A tryptophan sits in a loop at the edge of the binding site on the target, a bacterial protein annotated as containing a putative restriction endonuclease domain. Beside it lie a hydrophobic patch and a β-strand available for pairing. The binder was a 67-residue minibinder.

Target sequence: MHRLSPCGSLRPGCGREMGAVRDTMEFIQGAPVFAVEVRSKSNYGPAAEGAMAAKRVDYFAAGTQVVWDVDLLGADVVRVHRASDPDRPRGYRRGERAEAEPALPGWSMPVDELFP

Starting binder: MKYSIQLIGDNQSPSILDAIKKAANSPIFDEPELIDVKPIKYRGKDYTKYTYEDKNGNTFRLILEED

In silico complex, binder last:
């Protein structure tokens, strides 16, 4: 046959558990010093908030120093989460400059540049 | 030491991610080139991961949600 399963397993659901572990590794592995998460339309609501928080836990466990939560629809357009205090993000609004300390020392950018 | 920076969004975000990429890494990336494009799945969602690497081995990953 022209199609070969990458898994090769005879059991139902073979790639799912291994695929979930591999998927997390491929998403985060080689931990970035700085990760930026730009919200899409599907990233709102309590379940989405929980999923994004779980993603940040994975980033910080892997060694990431700073994660931005970019919410173009919110008053705080950029929320900066730090490994040193992950549950207390610093918010930045239009007219302000957002930073990524300590991941990118001395670097900042205007929040307004996130808008066309 | 080698650094990696990662930006995640959807197909409506490329200009936003490009602005962040320019602002965040312009001074430290030396001629970055696209070296890999890979479909990935994370928490039941499909993404395409674009990996760029500069001459010094520093990487930038752009991860775009499908649909």

The structures and effects described here are computational, so every verdict rests on prediction rather than experiment.

In the starting model, the binder's first strand paired with the target from Val33 to Val38, and its helix lay against target Val36, Trp68, Met109 and Leu114, reaching the loop tryptophan, Trp107. Each candidate added binder mutations to the reference, meaning the best design up to that point, and was compared with it.

## Candidate 1: K38R+K45L

Binder Lys38, in the second strand, formed a salt bridge with target Glu26, while Lys45, in the third, grazed target Ser42. Predicted binding was unchanged, and the starting design remained the reference. Neither new side chain held a steady contact, suggesting that the salt bridge contributed little.

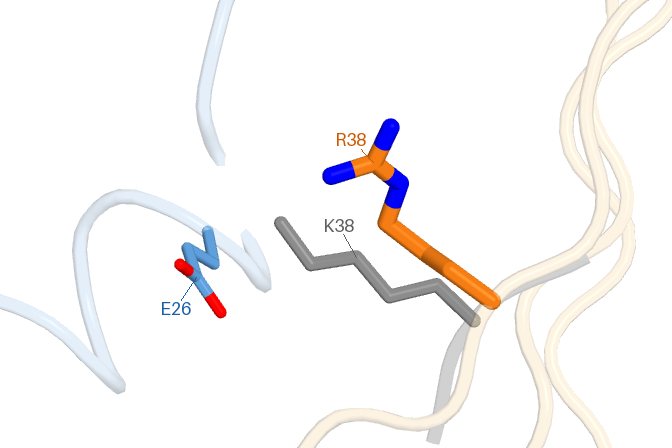
K38R near target Glu26, with the old side chain gray, the new one orange and target residues blue. Here and below, any dashes link polar atoms that lie close in one sampled model; the text counts only contacts that most of the models share.

## Candidate 2: L7M+I40K

Leu7, in the binder's pairing strand, rested on target Val36, and Ile40, in the second strand, on target Glu26 and Phe27. The candidate ranked lower. Met7 still reached Val36, but Lys40 only brushed target Gln29. Losing hydrophobic cover over Phe27 may have hurt, although the two mutations were not separated.

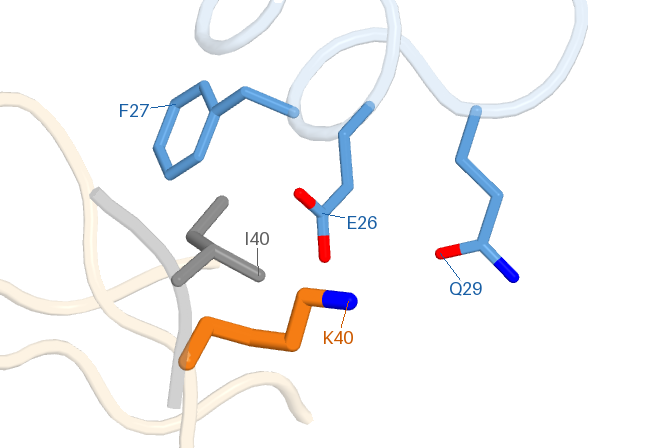
I40K with target Glu26, Phe27 and Gln29.

## Candidate 3: L7K+I8L

Next to binder Leu7 and its contact with target Val36, Ile8 touched target Phe27 and Glu37 and made backbone hydrogen bonds to Val36 and Val38. Predicted affinity was lower. Lys7 hardly reached target Val38, Leu8 lay against Val38 and Arg39 without those bonds, and the strand pairing slipped out of register. A charge facing the hydrophobic patch could have encouraged the slip, as could the altered branching at position 8.

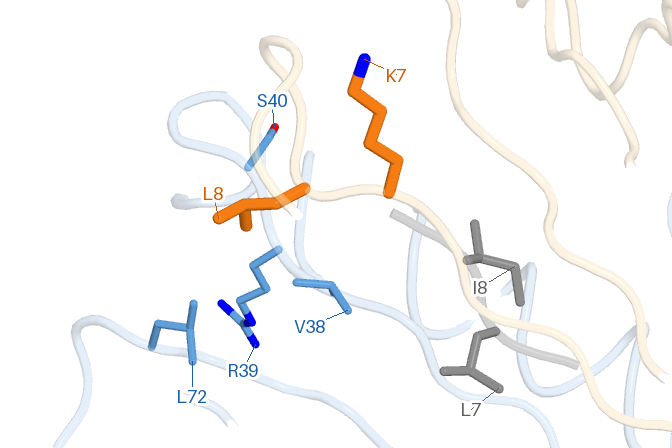
I8L and L7K with target Val38, Arg39, Ser40 and Leu72, the old binder laid onto the new pose.

## Candidate 4: D18I

Asp18, on the binder's helix, had no lasting contact with the target. The mutation left predicted affinity about level. Ile18 reached target Pro116, but binder Ile20 and Ala23 came away from target Met109, so the new packing may have been offset.

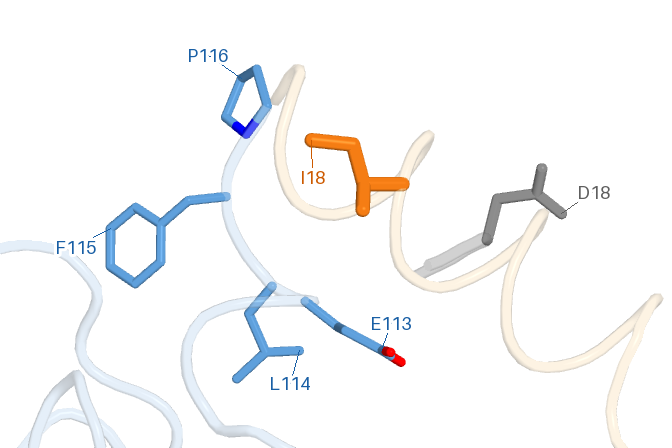
D18I with target Glu113, Leu114, Phe115 and Pro116, the old binder laid onto the new pose.

## Candidate 5: R43Y

Binder Arg43, in a loop, lightly touched target Ala54 and Asp58. The candidate ranked about the same as the reference. Tyr43 lay against target Lys55 and hydrogen-bonded to Asp58, while several binder contacts with target Phe27 disappeared, perhaps cancelling any benefit.

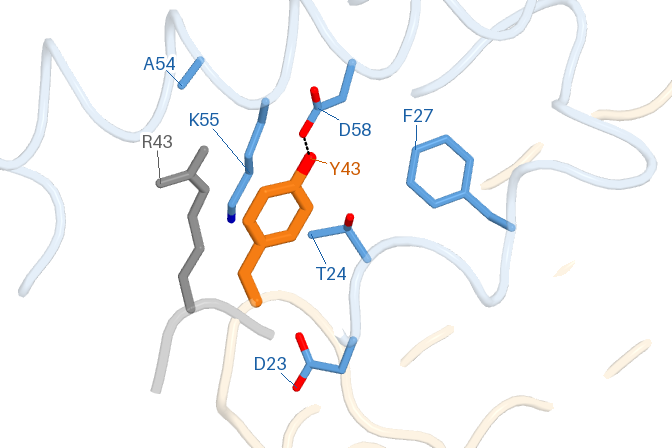
R43Y with target residues including Phe27, Ala54, Lys55 and Asp58.

## Candidate 6: E65P

Glu65, in the binder's last strand, skimmed target Ser40 and Ser42. The result was a predicted loss. Pro65 made no steady contact, and such a small change at the interface explains little. Proline lacks a backbone NH and may have disturbed the binder's own sheet.

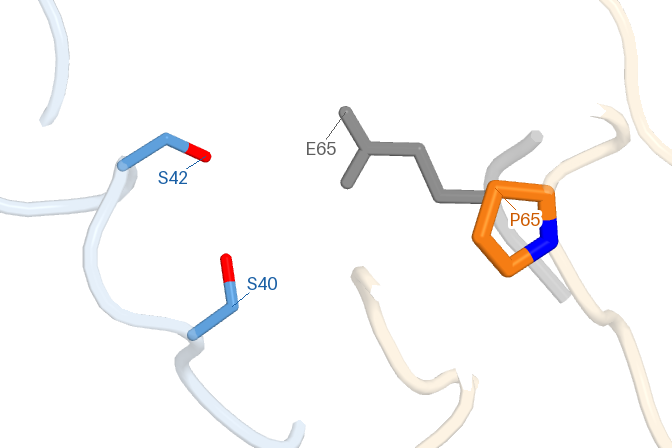
E65P near target Ser40 and Ser42.

## Candidate 7: I63L

Ile63, also in the binder's last strand, leaned on target Phe27. Predicted binding stayed much the same. Leu63 touched target Glu26 instead, and binder Gln6, Ile8 and Ile40 also lost Phe27. This part of the target apparently tolerated more than one arrangement.

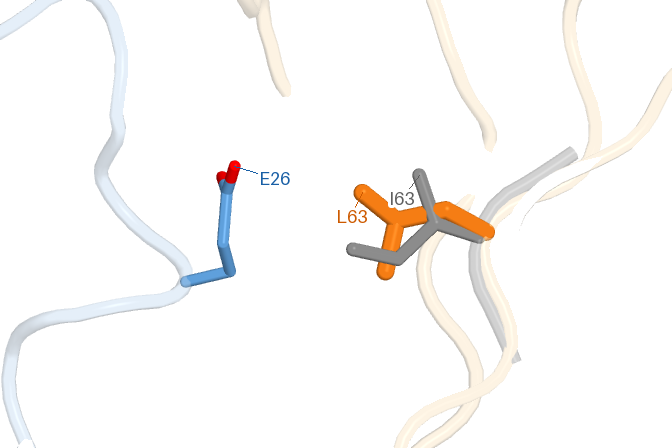
I63L with target Glu26, the old binder laid onto the new pose.

## Candidate 8: A23L

Ala23, in the binder's helix, touched target Met109 and made a backbone hydrogen bond to Trp107. There was neither a predicted gain nor a loss. Leu23 reached target Met109 and Leu114, but the hydrogen bond went, and binder Ile20 left target Val36 and Met109. The larger side chain seemed to trade one set of contacts for another.

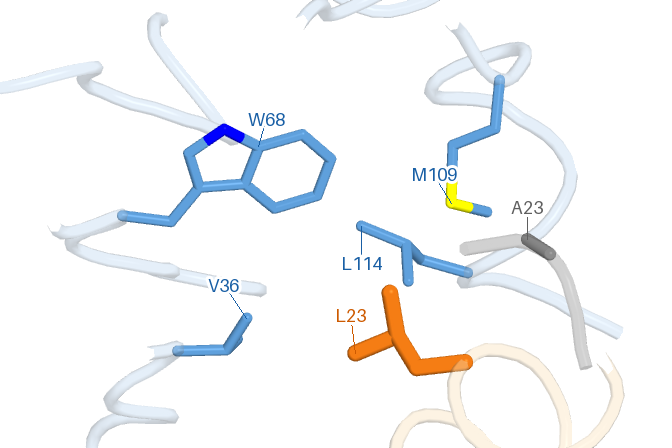
A23L with target Val36, Trp68, Met109 and Leu114, the old binder laid onto the new pose.

## Candidate 9: I16Y+E65G

In the binder's helix, Ile16 nestled among target Val38, Leu72 and Leu114, while Glu65 had only its faint contact with target Ser40 and Ser42. The pair was expected to reduce affinity. Neither replacement held a contact, and the pose shifted. Tyrosine may have been too bulky for this aliphatic patch, and glycine may have loosened the last strand.

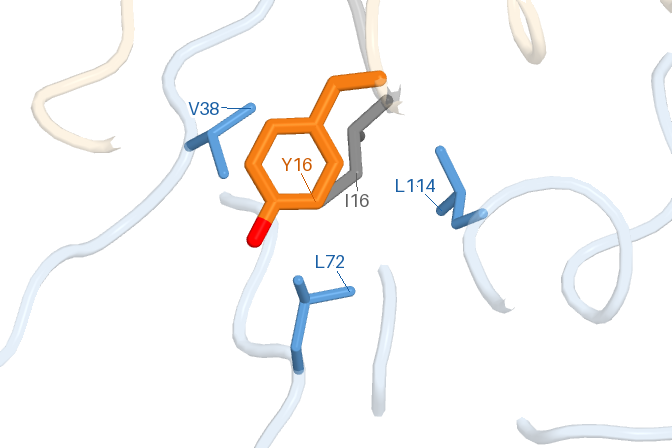
I16Y with target Val38, Leu72 and Leu114.

## Candidate 10: I20V+K41R

Binder Ile20 pointed from the helix into the pocket formed by target Val36, Trp68, Met109 and Leu114. Lys41, in the second strand, grazed target Asp23. Predicted binding was reduced. Val20 kept only Met109, whereas Arg41 behaved like the lysine. An underfilled pocket was the likelier cause, though I20V was not tried alone.

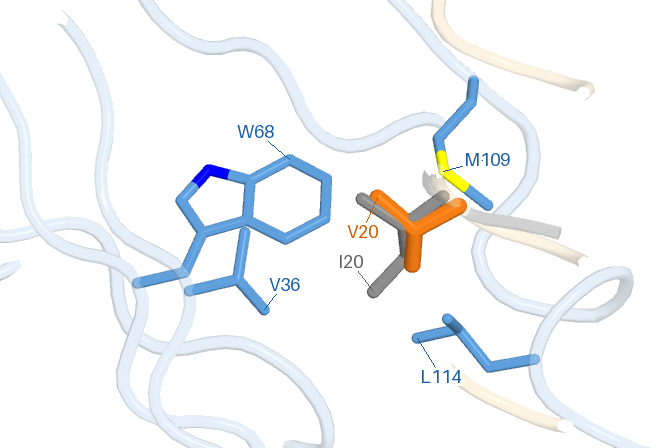
I20V with target Val36, Trp68, Met109 and Leu114.

## Candidate 11: I5A

Ile5, in the binder's pairing strand, sat against target Phe34 and Leu104. Predicted affinity fell sharply. Ala5 still touched Phe34 but no longer reached Leu104, and binder Ile20 lost part of its pocket. A large hydrophobic side chain here probably anchored the strand, and new contacts from binder Tyr3 did not make up for it.

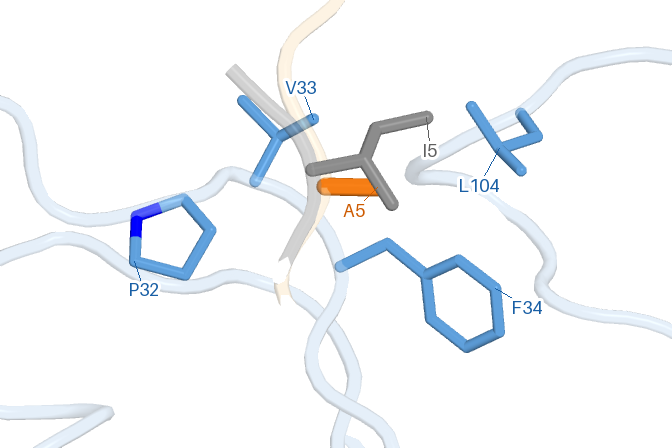
I5A with target Pro32, Val33, Phe34 and Leu104.

## Candidate 12: Y42R+E65R

Tyr42, in the binder's second strand, lay against target Thr24, Phe27 and Lys55 and hydrogen-bonded to Asp58. Binder Glu65 just reached target Ser40 and Ser42. This candidate ranked lower. The pose shifted, and Arg65 had no steady partner. Arg42 bonded to target Glu26 and Tyr59 but brought its positive charge close to Lys55. That repulsion, the lost ring or the change at position 65 could each have contributed.

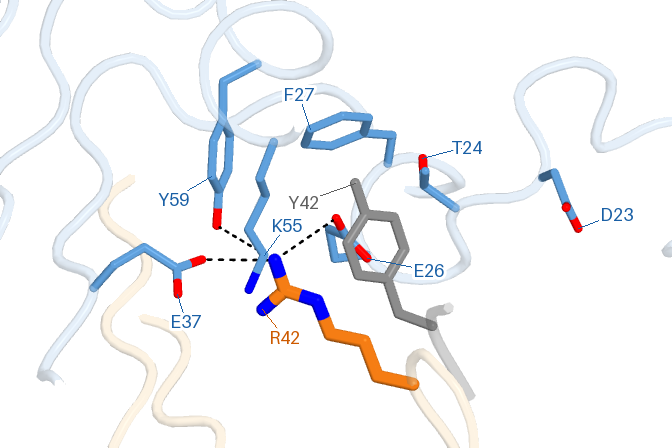
Y42R with target residues including Glu26, Phe27, Lys55 and Tyr59.

## Candidate 13: I8V

Binder Ile8 touched target Phe27 and Glu37 while its backbone paired with Val36 and Val38. Predicted affinity was higher, and this candidate became the reference. Val8 kept all those contacts, and binder Ser4 gained one with target Pro32. Valine retains the β-branching that suits a strand, and its smaller size may have let the two strands sit more comfortably together.

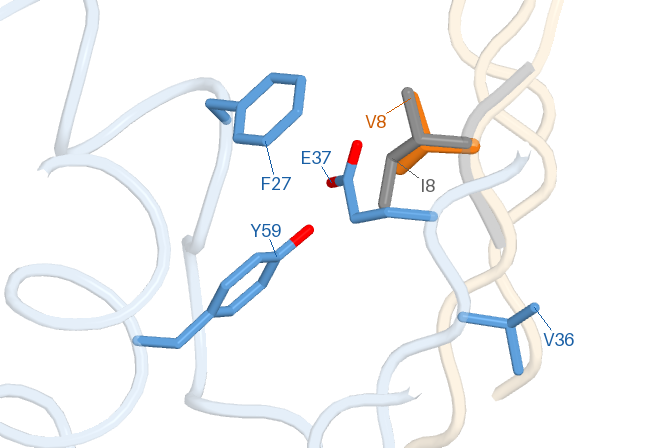
I8V with target Phe27, Val36, Glu37 and Tyr59.

## Candidate 14: Q6M+V8L

Besides pairing with target Phe34 and Val36, binder Gln6 touched target Pro32 and hydrogen-bonded to Tyr59 and the backbone of Phe27. Binder Val8 lay on Phe27 and Glu37. A large predicted loss followed. The strand pairing survived and Leu8 kept the same partners, but Met6 could not make glutamine's side-chain hydrogen bonds. Unsatisfied polar groups were a plausible cause, although leucine at position 8 had also appeared in a lower-ranked candidate and may have shared the blame.

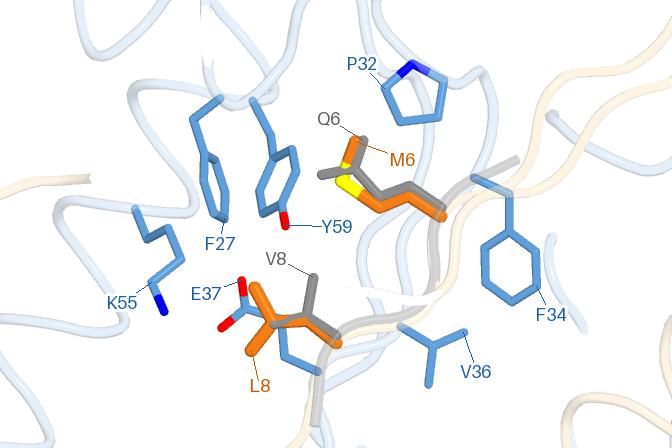
Q6M and V8L with target residues including Phe27, Pro32, Glu37 and Tyr59.

## Candidate 15: I28L+I63L

Binder Ile28, in the loop after the helix, touched target Leu104, and Ile63 touched target Phe27. The pair ranked higher and joined I8V in the reference. Both leucines kept the same partners, and binder Tyr47 gained a hydrogen bond to target Lys55. The earlier neutral result for I63L hinted at a better fit of Leu28, but it came from a different reference, and the contacts did not settle the question.

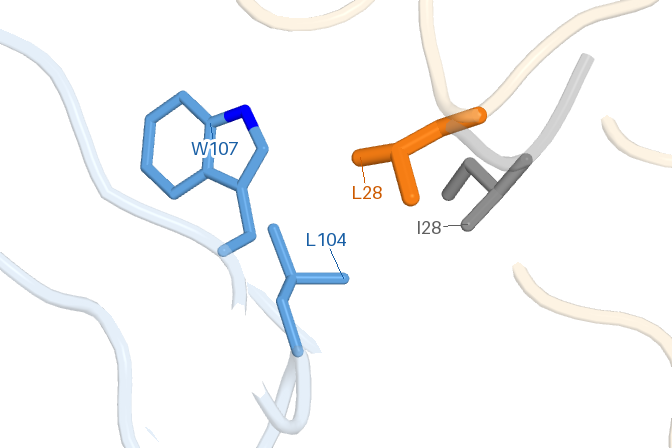
I28L with target Leu104 and Trp107.

## Candidate 16: D10E

Asp10, in the loop after the binder's pairing strand, made only glancing contact with target Ser40. The mutation was expected to reduce affinity. Glu10 packed against Ser40 and hydrogen-bonded to it, while binder Ile20 lost target Met109. An exposed hydrogen bond may have been worth less than the hydrophobic packing given up.

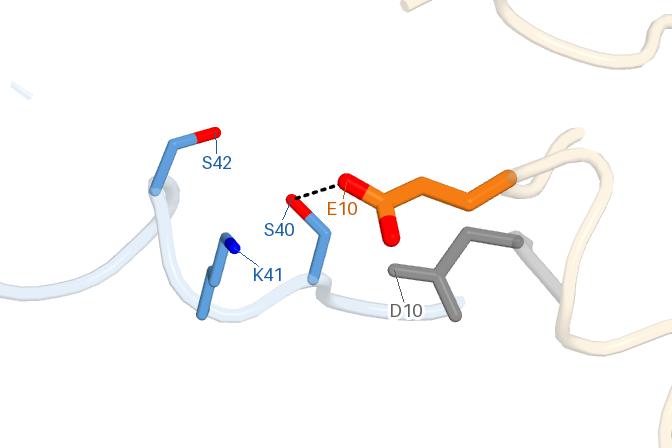
D10E with target Ser40, Lys41 and Ser42.

## Candidate 17: D18I+A19I

On the binder's helix, Asp18 had no steady partner and Ala19 lightly touched target Met109 and Glu113. Predicted binding was improved, and both mutations entered the reference. The binder took a different pose, with Ile19 in the pocket of target Val36, Trp68, Met109 and Leu114 that binder Ile20 had originally filled. Ile18 covered target Glu113, Leu114 and Pro116. The broader hydrophobic face probably helped. D18I alone had been neutral on the starting design, so the gain may have come from Ile19 or required both.

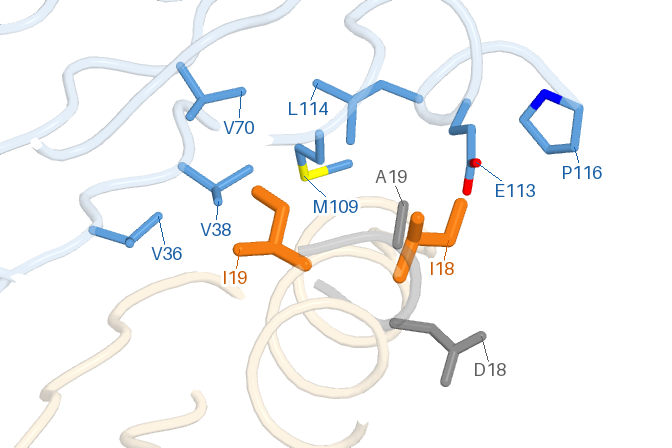
A19I and D18I with target residues including Val36, Met109, Glu113, Leu114 and Pro116, the old binder laid onto the new pose.

## Candidate 18: P14E+K49R

Pro14, early in the binder's helix, had no steady target contact, and Lys49, in the third strand, grazed target Glu26. Predicted affinity was far lower. Glu14 found no partner, while Arg49 hydrogen-bonded to the backbone of Glu26. The pose shifted, pulling binder Tyr3 off target Val33 and Pro105 and binder Ser4 off target Ala31. Either losing proline's rigidity or adding the new bond might have moved it.

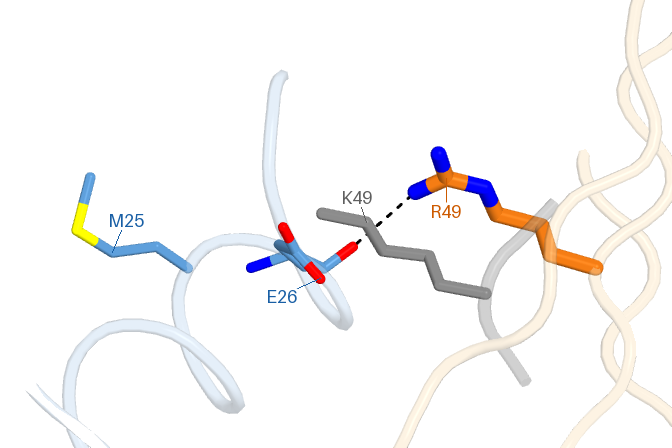
K49R with target Met25 and Glu26.

## The final design

Candidate 17 was the best overall, carrying I8V+D18I+A19I+I28L+I63L. It ranked far higher than the starting design, and its interface was predicted with confidence.

Final binder: MKYSIQLVGDNQSPSILIIIKKAANSPLFDEPELIDVKPIKYRGKDYTKYTYEDKNGNTFRLLLEED

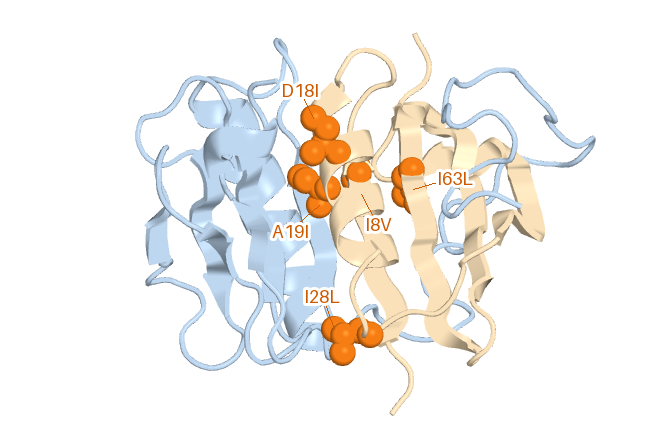
The whole final complex, with the target pale blue, the binder pale orange and the side chains that differ from the start as orange spheres.

## What the target wants

The predictions favored a binder strand paired in register with target Val33 to Val38. Along it, they favored a large hydrophobic residue at binder position 5 against target Phe34 and Leu104, glutamine at 6 bonding to target Tyr59, a nonpolar residue at 7 over target Val36, and a compact, β-branched valine at 8.

On the helix, they favored aliphatic side chains: Ile16 against target Val38, Ile18 over target Leu114 and Pro116, and an isoleucine filling the pocket of target Val36, Trp68, Met109 and Leu114, finally supplied by position 19. In the final model, binder Lys22, Ala23 and Ser26 bordered target Trp107, Lys22 formed a salt bridge with target Glu113, and binder Leu28 covered target Leu104.

The predictions argued most clearly against shrinking binder Ile5 and against proline at 65. Evidence from paired mutations also discouraged a smaller residue in the pocket, a charge at 7 or 40, an aromatic at 16, methionine at 6, leucine at 8 and arginine at 42. Extra hydrogen bonds at the rim did not by themselves raise predicted affinity.